# An antibody Fv against a YgiT-type zinc finger protein

A leucine sits on a helix rich in glutamate and lysine in the target, a bacterial YgiT-type zinc finger domain-containing protein. All structures and binding effects described here are computed, not measured.

Target sequence: MENTKCHFCGKEEFEERHVEYVYRRDGKYLIIRNVPCEVCLSCGERYYPAEALLAIEKRFKAIHEKHELPQQTVKVPIEAFAAK

Starting Fv: VH: DVQLQESGPSLVKPSQTLSLTCSVTGDSISNDYWSWIRKFPGNRLEYMGFVFYKGATLYNPSLKSRISITRDTSKNQYYLDLNSVTTEDTATYYCANQNRGYWGQGTLVTVSA VL: DIVLTQSPATLSVTPGNSVSLSCRASQSVEVWLHWYQQKSHESPRLLIKYSDILVSGIPSRFSGSGSGTDFTLSINSVETEDFGMYFCQQDDDTHFTFGGGTKLEIK

That leucine is L54. Binder residues carry the prefix VH or VL, and target residues have none. Numbering runs sequentially along each chain.

## The helix and its flanking residues

Once VL D91Q and VL T94A are made, the predicted interaction is severely undermined. VL D91 only grazes K61, as VL T94 does E51 and L54. The variant cannot be placed reliably, and such light contacts do not explain why.

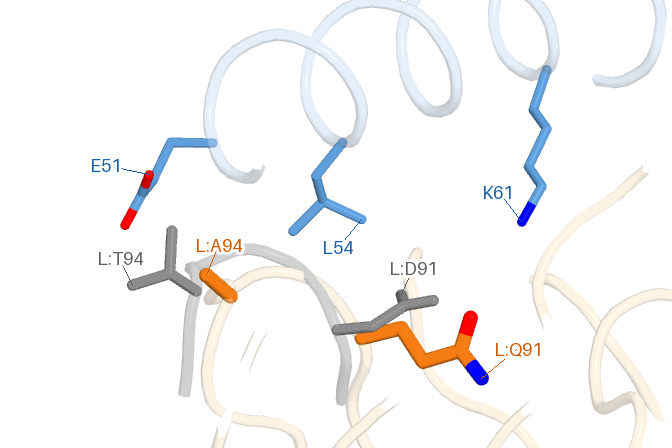
VL D91Q and VL T94A near E51, L54 and K61, with old side chains gray, new ones orange and target residues blue. Dashes in these pictures mark polar contacts in a single prediction; the text goes by what most predictions agree on, which may be fewer bonds.

After VH F50L and VL Y50D, predicted affinity roughly matches the start, which remains the running best. VH L50 gives up the packing on L54. VL D50 forms a salt bridge with K61 but lies near the like-charged E65, so gains and losses may cancel.

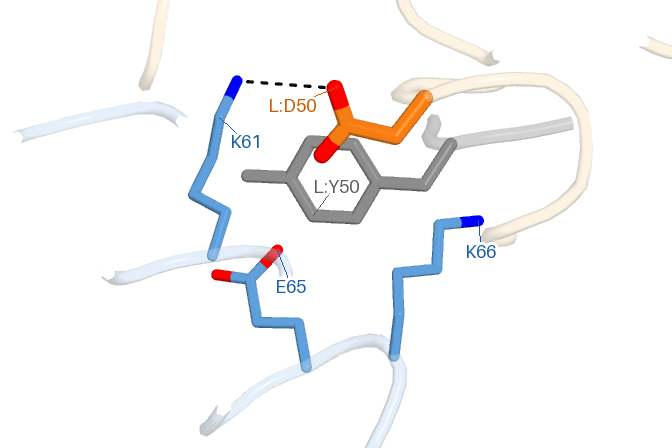
VL Y50D beside K61, E65 and K66.

For VH K54R with VH L58W, the computed consequence is a large loss of binding. VH K54 pairs with E45, while VH L58 brushes A50, E51 and L54. The larger replacements may crowd the interface, but no dependable structure emerges to confirm this.

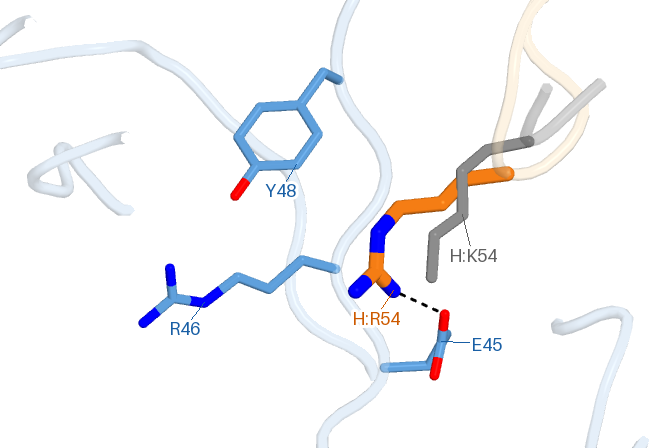
VH K54R near E45, R46 and Y48.

With VH D32N and VH N99T, the modelled grip loosens sharply, leaving no trustworthy pose. VH D32 lies near the like-charged E57, while VH N99 rests on R25 and hydrogen-bonds to E57 and K61. Disturbing those bonds may outweigh any relief of repulsion.

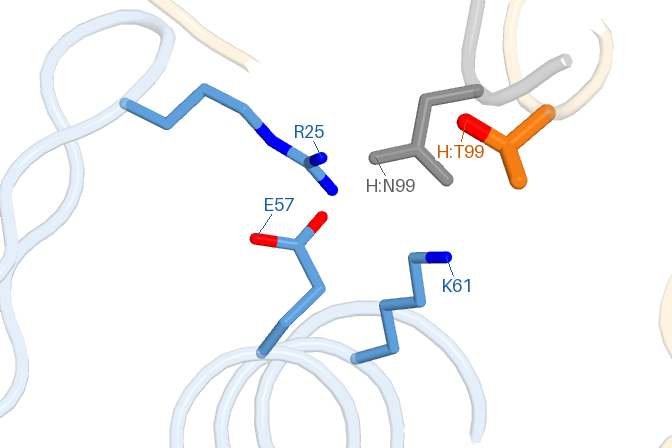
VH N99T among R25, E57 and K61.

VH Y33F and VL T94P send predicted binding downward. The phenylalanine keeps L54 and E57 and adds L53, and the proline settles against E51 and L54. These added contacts do not account for the decline.

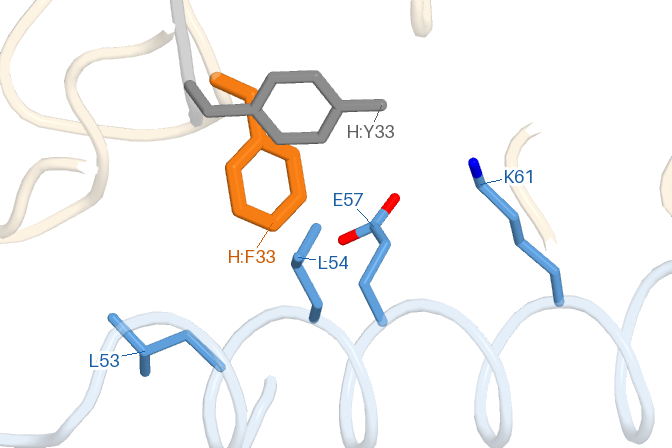
VH Y33F with L53, L54, E57 and K61.

In the model, VH F52Y with VL Y50K seems to hurt binding badly. The original rings cover A50, L53 and L54, and K61, E65 and K66, respectively. A hydroxyl in an apolar patch or a lysine among lysines could be responsible, but the variant's placement is uncertain.

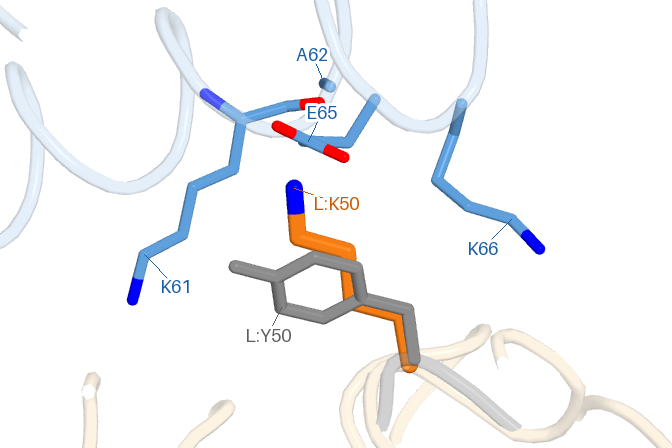
VL Y50K, laid onto the earlier design's pose, near K61, A62, E65 and K66.

## The rim at K66

Once VL V31T is made, the predicted interaction is strengthened, and this variant becomes the running best. Valine merely leans on K66, whereas the similarly sized threonine hydrogen-bonds to it. The benefit may be partly indirect: among other shifts, VL K49 gains a salt bridge with E65, while VH Y53 loses its bond to Y21.

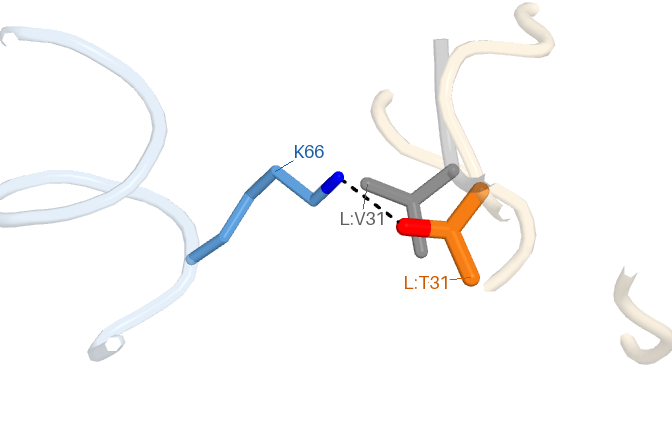
VL V31T beside K66.

After VL T31E and VL I53Y, the binder is expected to lose affinity. Glutamate turns the hydrogen bond with K66 into a salt bridge, and tyrosine only skims E65 and H67. The charge pair may not repay its desolvation, though neither substitution is tested alone.

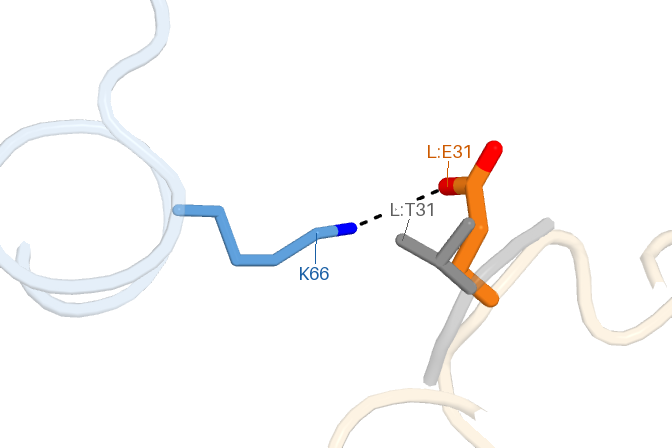
VL T31E beside K66.

## The VH loops, from L53 to K61

VH F52E with VL F96H brings a large computed loss in complex formation. Both phenylalanines lie against L54 and neither replacement does, although the glutamate still meets L53. Stripping hydrophobic cover from L54 while bringing a charge near it is a plausible cause.

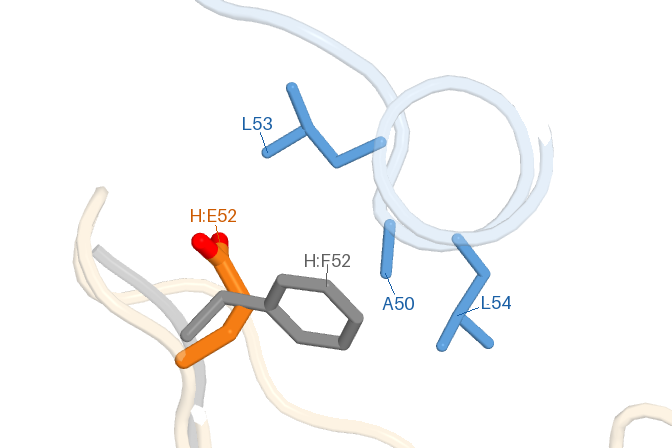
VH F52E near A50, L53 and L54.

The modelled grip of the VH N99D variant neither tightens nor loosens appreciably, so asparagine stays. Hydrogen bonds to E57 and K61 give way to a salt bridge with K61, probably offset by repulsion from E57.

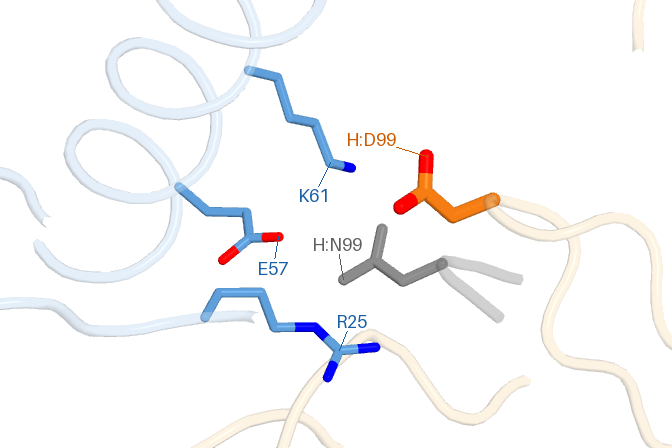
VH N99D among R25, E57 and K61.

VH Y33F and VH F52H move predicted binding upward, and both are carried forward. VH F33 trades a hydrogen bond to K61 for packing on L53 and L54, while VH H52 keeps L53 and releases L54. Since VH Y33F also appears in an earlier losing pair, its value may depend on its companions.

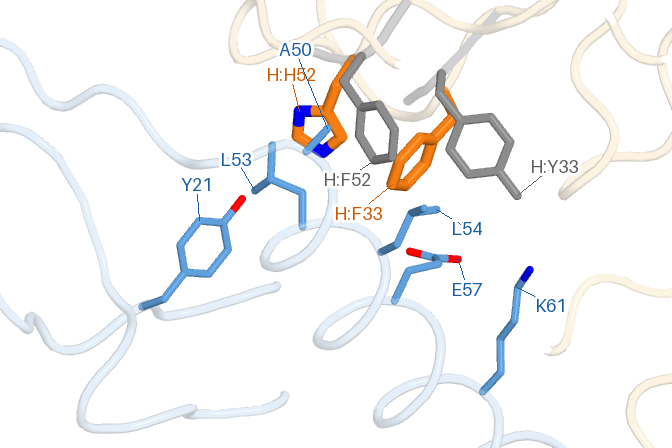
VH Y33F and VH F52H with Y21, A50, L53, L54, E57 and K61.

## The strands and loops beside the helix

VH K54L with VL I53Q seems to help binding in the model, and both join the running best. VH K54 by now lies against Y21 and Y48 without its salt bridge, and leucine keeps that packing with no charge to accommodate. VL Q53 hydrogen-bonds to the backbone of E65, a residue the isoleucine hardly reaches. Either substitution could supply the gain, as could a new bond from VH N31 to Y21.

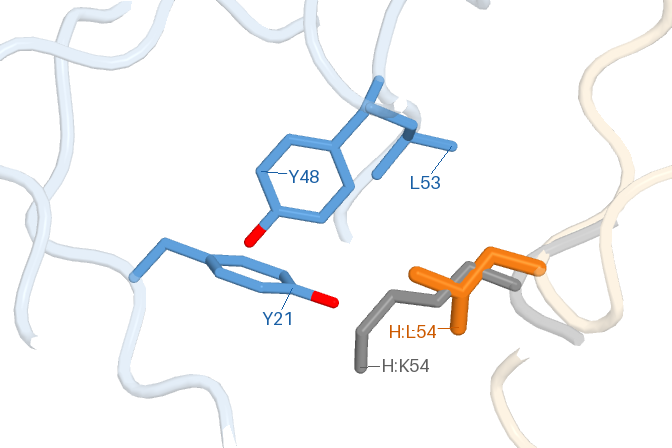
VH K54L near Y21, Y48 and L53.

Once VH R100Y and VL H95P are made, the predicted interaction is essentially preserved, and neither is kept. Tyrosine replaces the salt bridge to D26 with a hydrogen bond and packing against R25 and D26, apparently an even exchange. VL position 95 makes no lasting contact in either form.

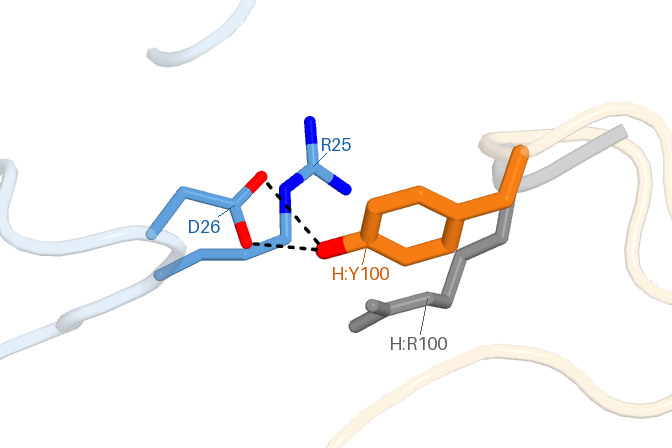
VH R100Y beside R25 and D26.

## Along the helix, from A50 to K66

After VH A56P and VL H95P, expected affinity is about level with the running best, which stands. VH P56 adds L53 to its contact with A50, and VL P95 again stays clear of the target. Losses elsewhere, including the salt bridge from VL K49 to E65, may balance the extra packing.

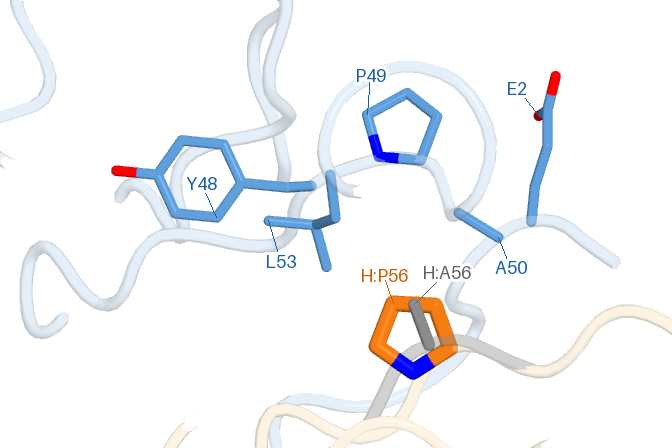
VH A56P with E2, Y48, P49, A50 and L53.

For VH F50P alone, the computed result is a large loss of binding. The ring's contacts with A50 and L54 disappear. Because leucine here also loses contact, in a round with little net change, proline probably does further harm by distorting the backbone.

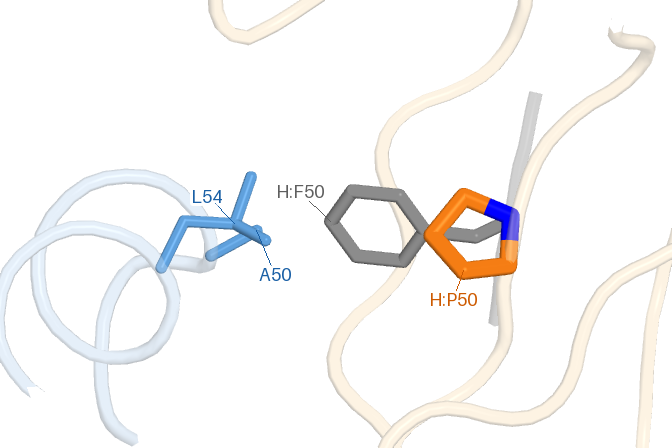
VH F50P near A50 and L54.

With VH G55R and VL Y50K, the predicted grip loosens greatly, despite new salt bridges to E45 and E65, respectively. VL K50 lacks the tyrosine's packing on K61, and VL W32 slips off A62 and K66. Both rounds containing VL Y50K fare badly, which implicates it without isolating it.

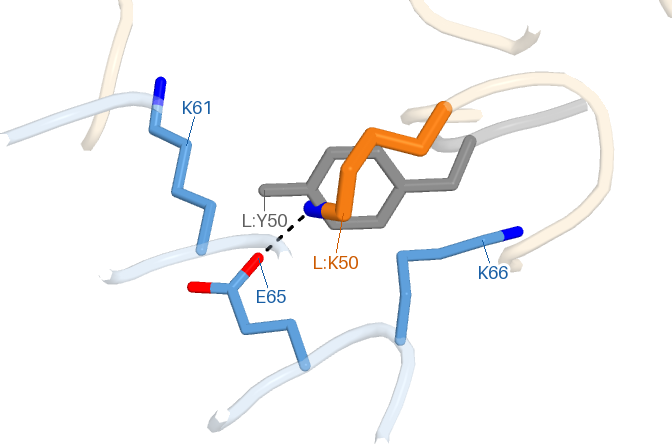
VL Y50K beside K61, E65 and K66.

VH F50I and VL Q53G turn predicted binding steeply downward. Isoleucine retains L54 but not A50, and glycine forfeits the bond to the E65 backbone. Either loss may contribute.

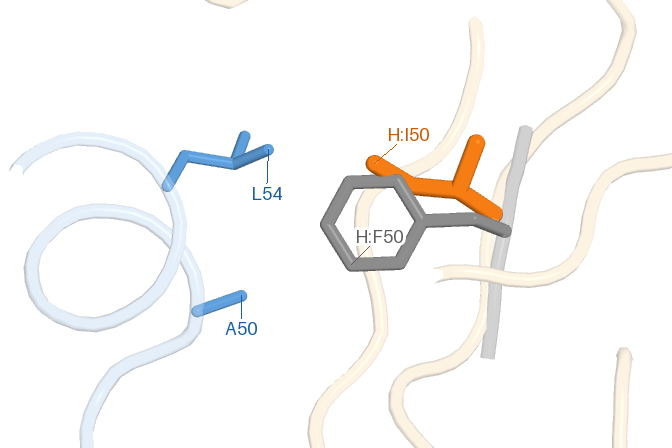
VH F50I near A50 and L54.

VL W32G with VL D91P appears to hurt modelled binding severely. The tryptophan spans K58, K61, A62 and K66, and the aspartate now pairs with K61. Neither replacement holds a contact, and neighbouring hydrogen bonds to K58 and K66 vanish too, suggesting that this patch works as a unit.

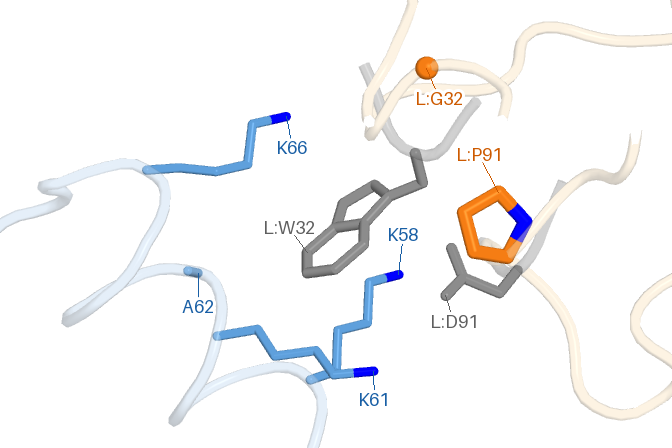
VL W32G and VL D91P with K58, K61, A62 and K66.

## The interface as a whole

The best design combines VH Y33F, VH F52H, VH K54L, VL V31T and VL I53Q. It is predicted to bind far better than the start, with moderate confidence in the modelled interface.

Final Fv: VH: DVQLQESGPSLVKPSQTLSLTCSVTGDSISNDFWSWIRKFPGNRLEYMGFVHYLGATLYNPSLKSRISITRDTSKNQYYLDLNSVTTEDTATYYCANQNRGYWGQGTLVTVSA VL: DIVLTQSPATLSVTPGNSVSLSCRASQSVETWLHWYQQKSHESPRLLIKYSDQLVSGIPSRFSGSGSGTDFTLSINSVETEDFGMYFCQQDDDTHFTFGGGTKLEIK

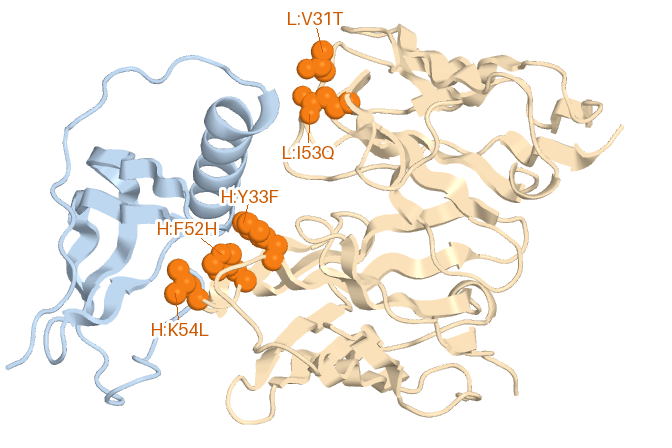
The final complex, with the target pale blue, the binder pale orange and side chains that differ from the start as orange spheres.

The predictions favor uncharged cover for the target's apolar patch: phenylalanines at VH 33 and VH 50 and histidine at VH 52 over A50, L53 and L54, with leucine at VH 54 against Y21 and Y48. Along the lysine-rich stretch they favor broad aromatic rings at VL 32 and VL 50, backed by aspartates at VL 91 and VL 92 for K61 and K58.

Neutral hydrogen-bonding groups suit the polar positions: threonine at VL 31 for K66, glutamine at VL 53 for the E65 backbone, and asparagine at VH 99 between E57 and K61, where aspartate does about as well. Only the threonine's benefit is shown in isolation. The predictions argue against proline at VH 50 and, from paired substitutions, against uncovering L54 or giving up aromatic packing on the helix for charge or glycine. A new salt bridge is no assurance of a gain on this surface.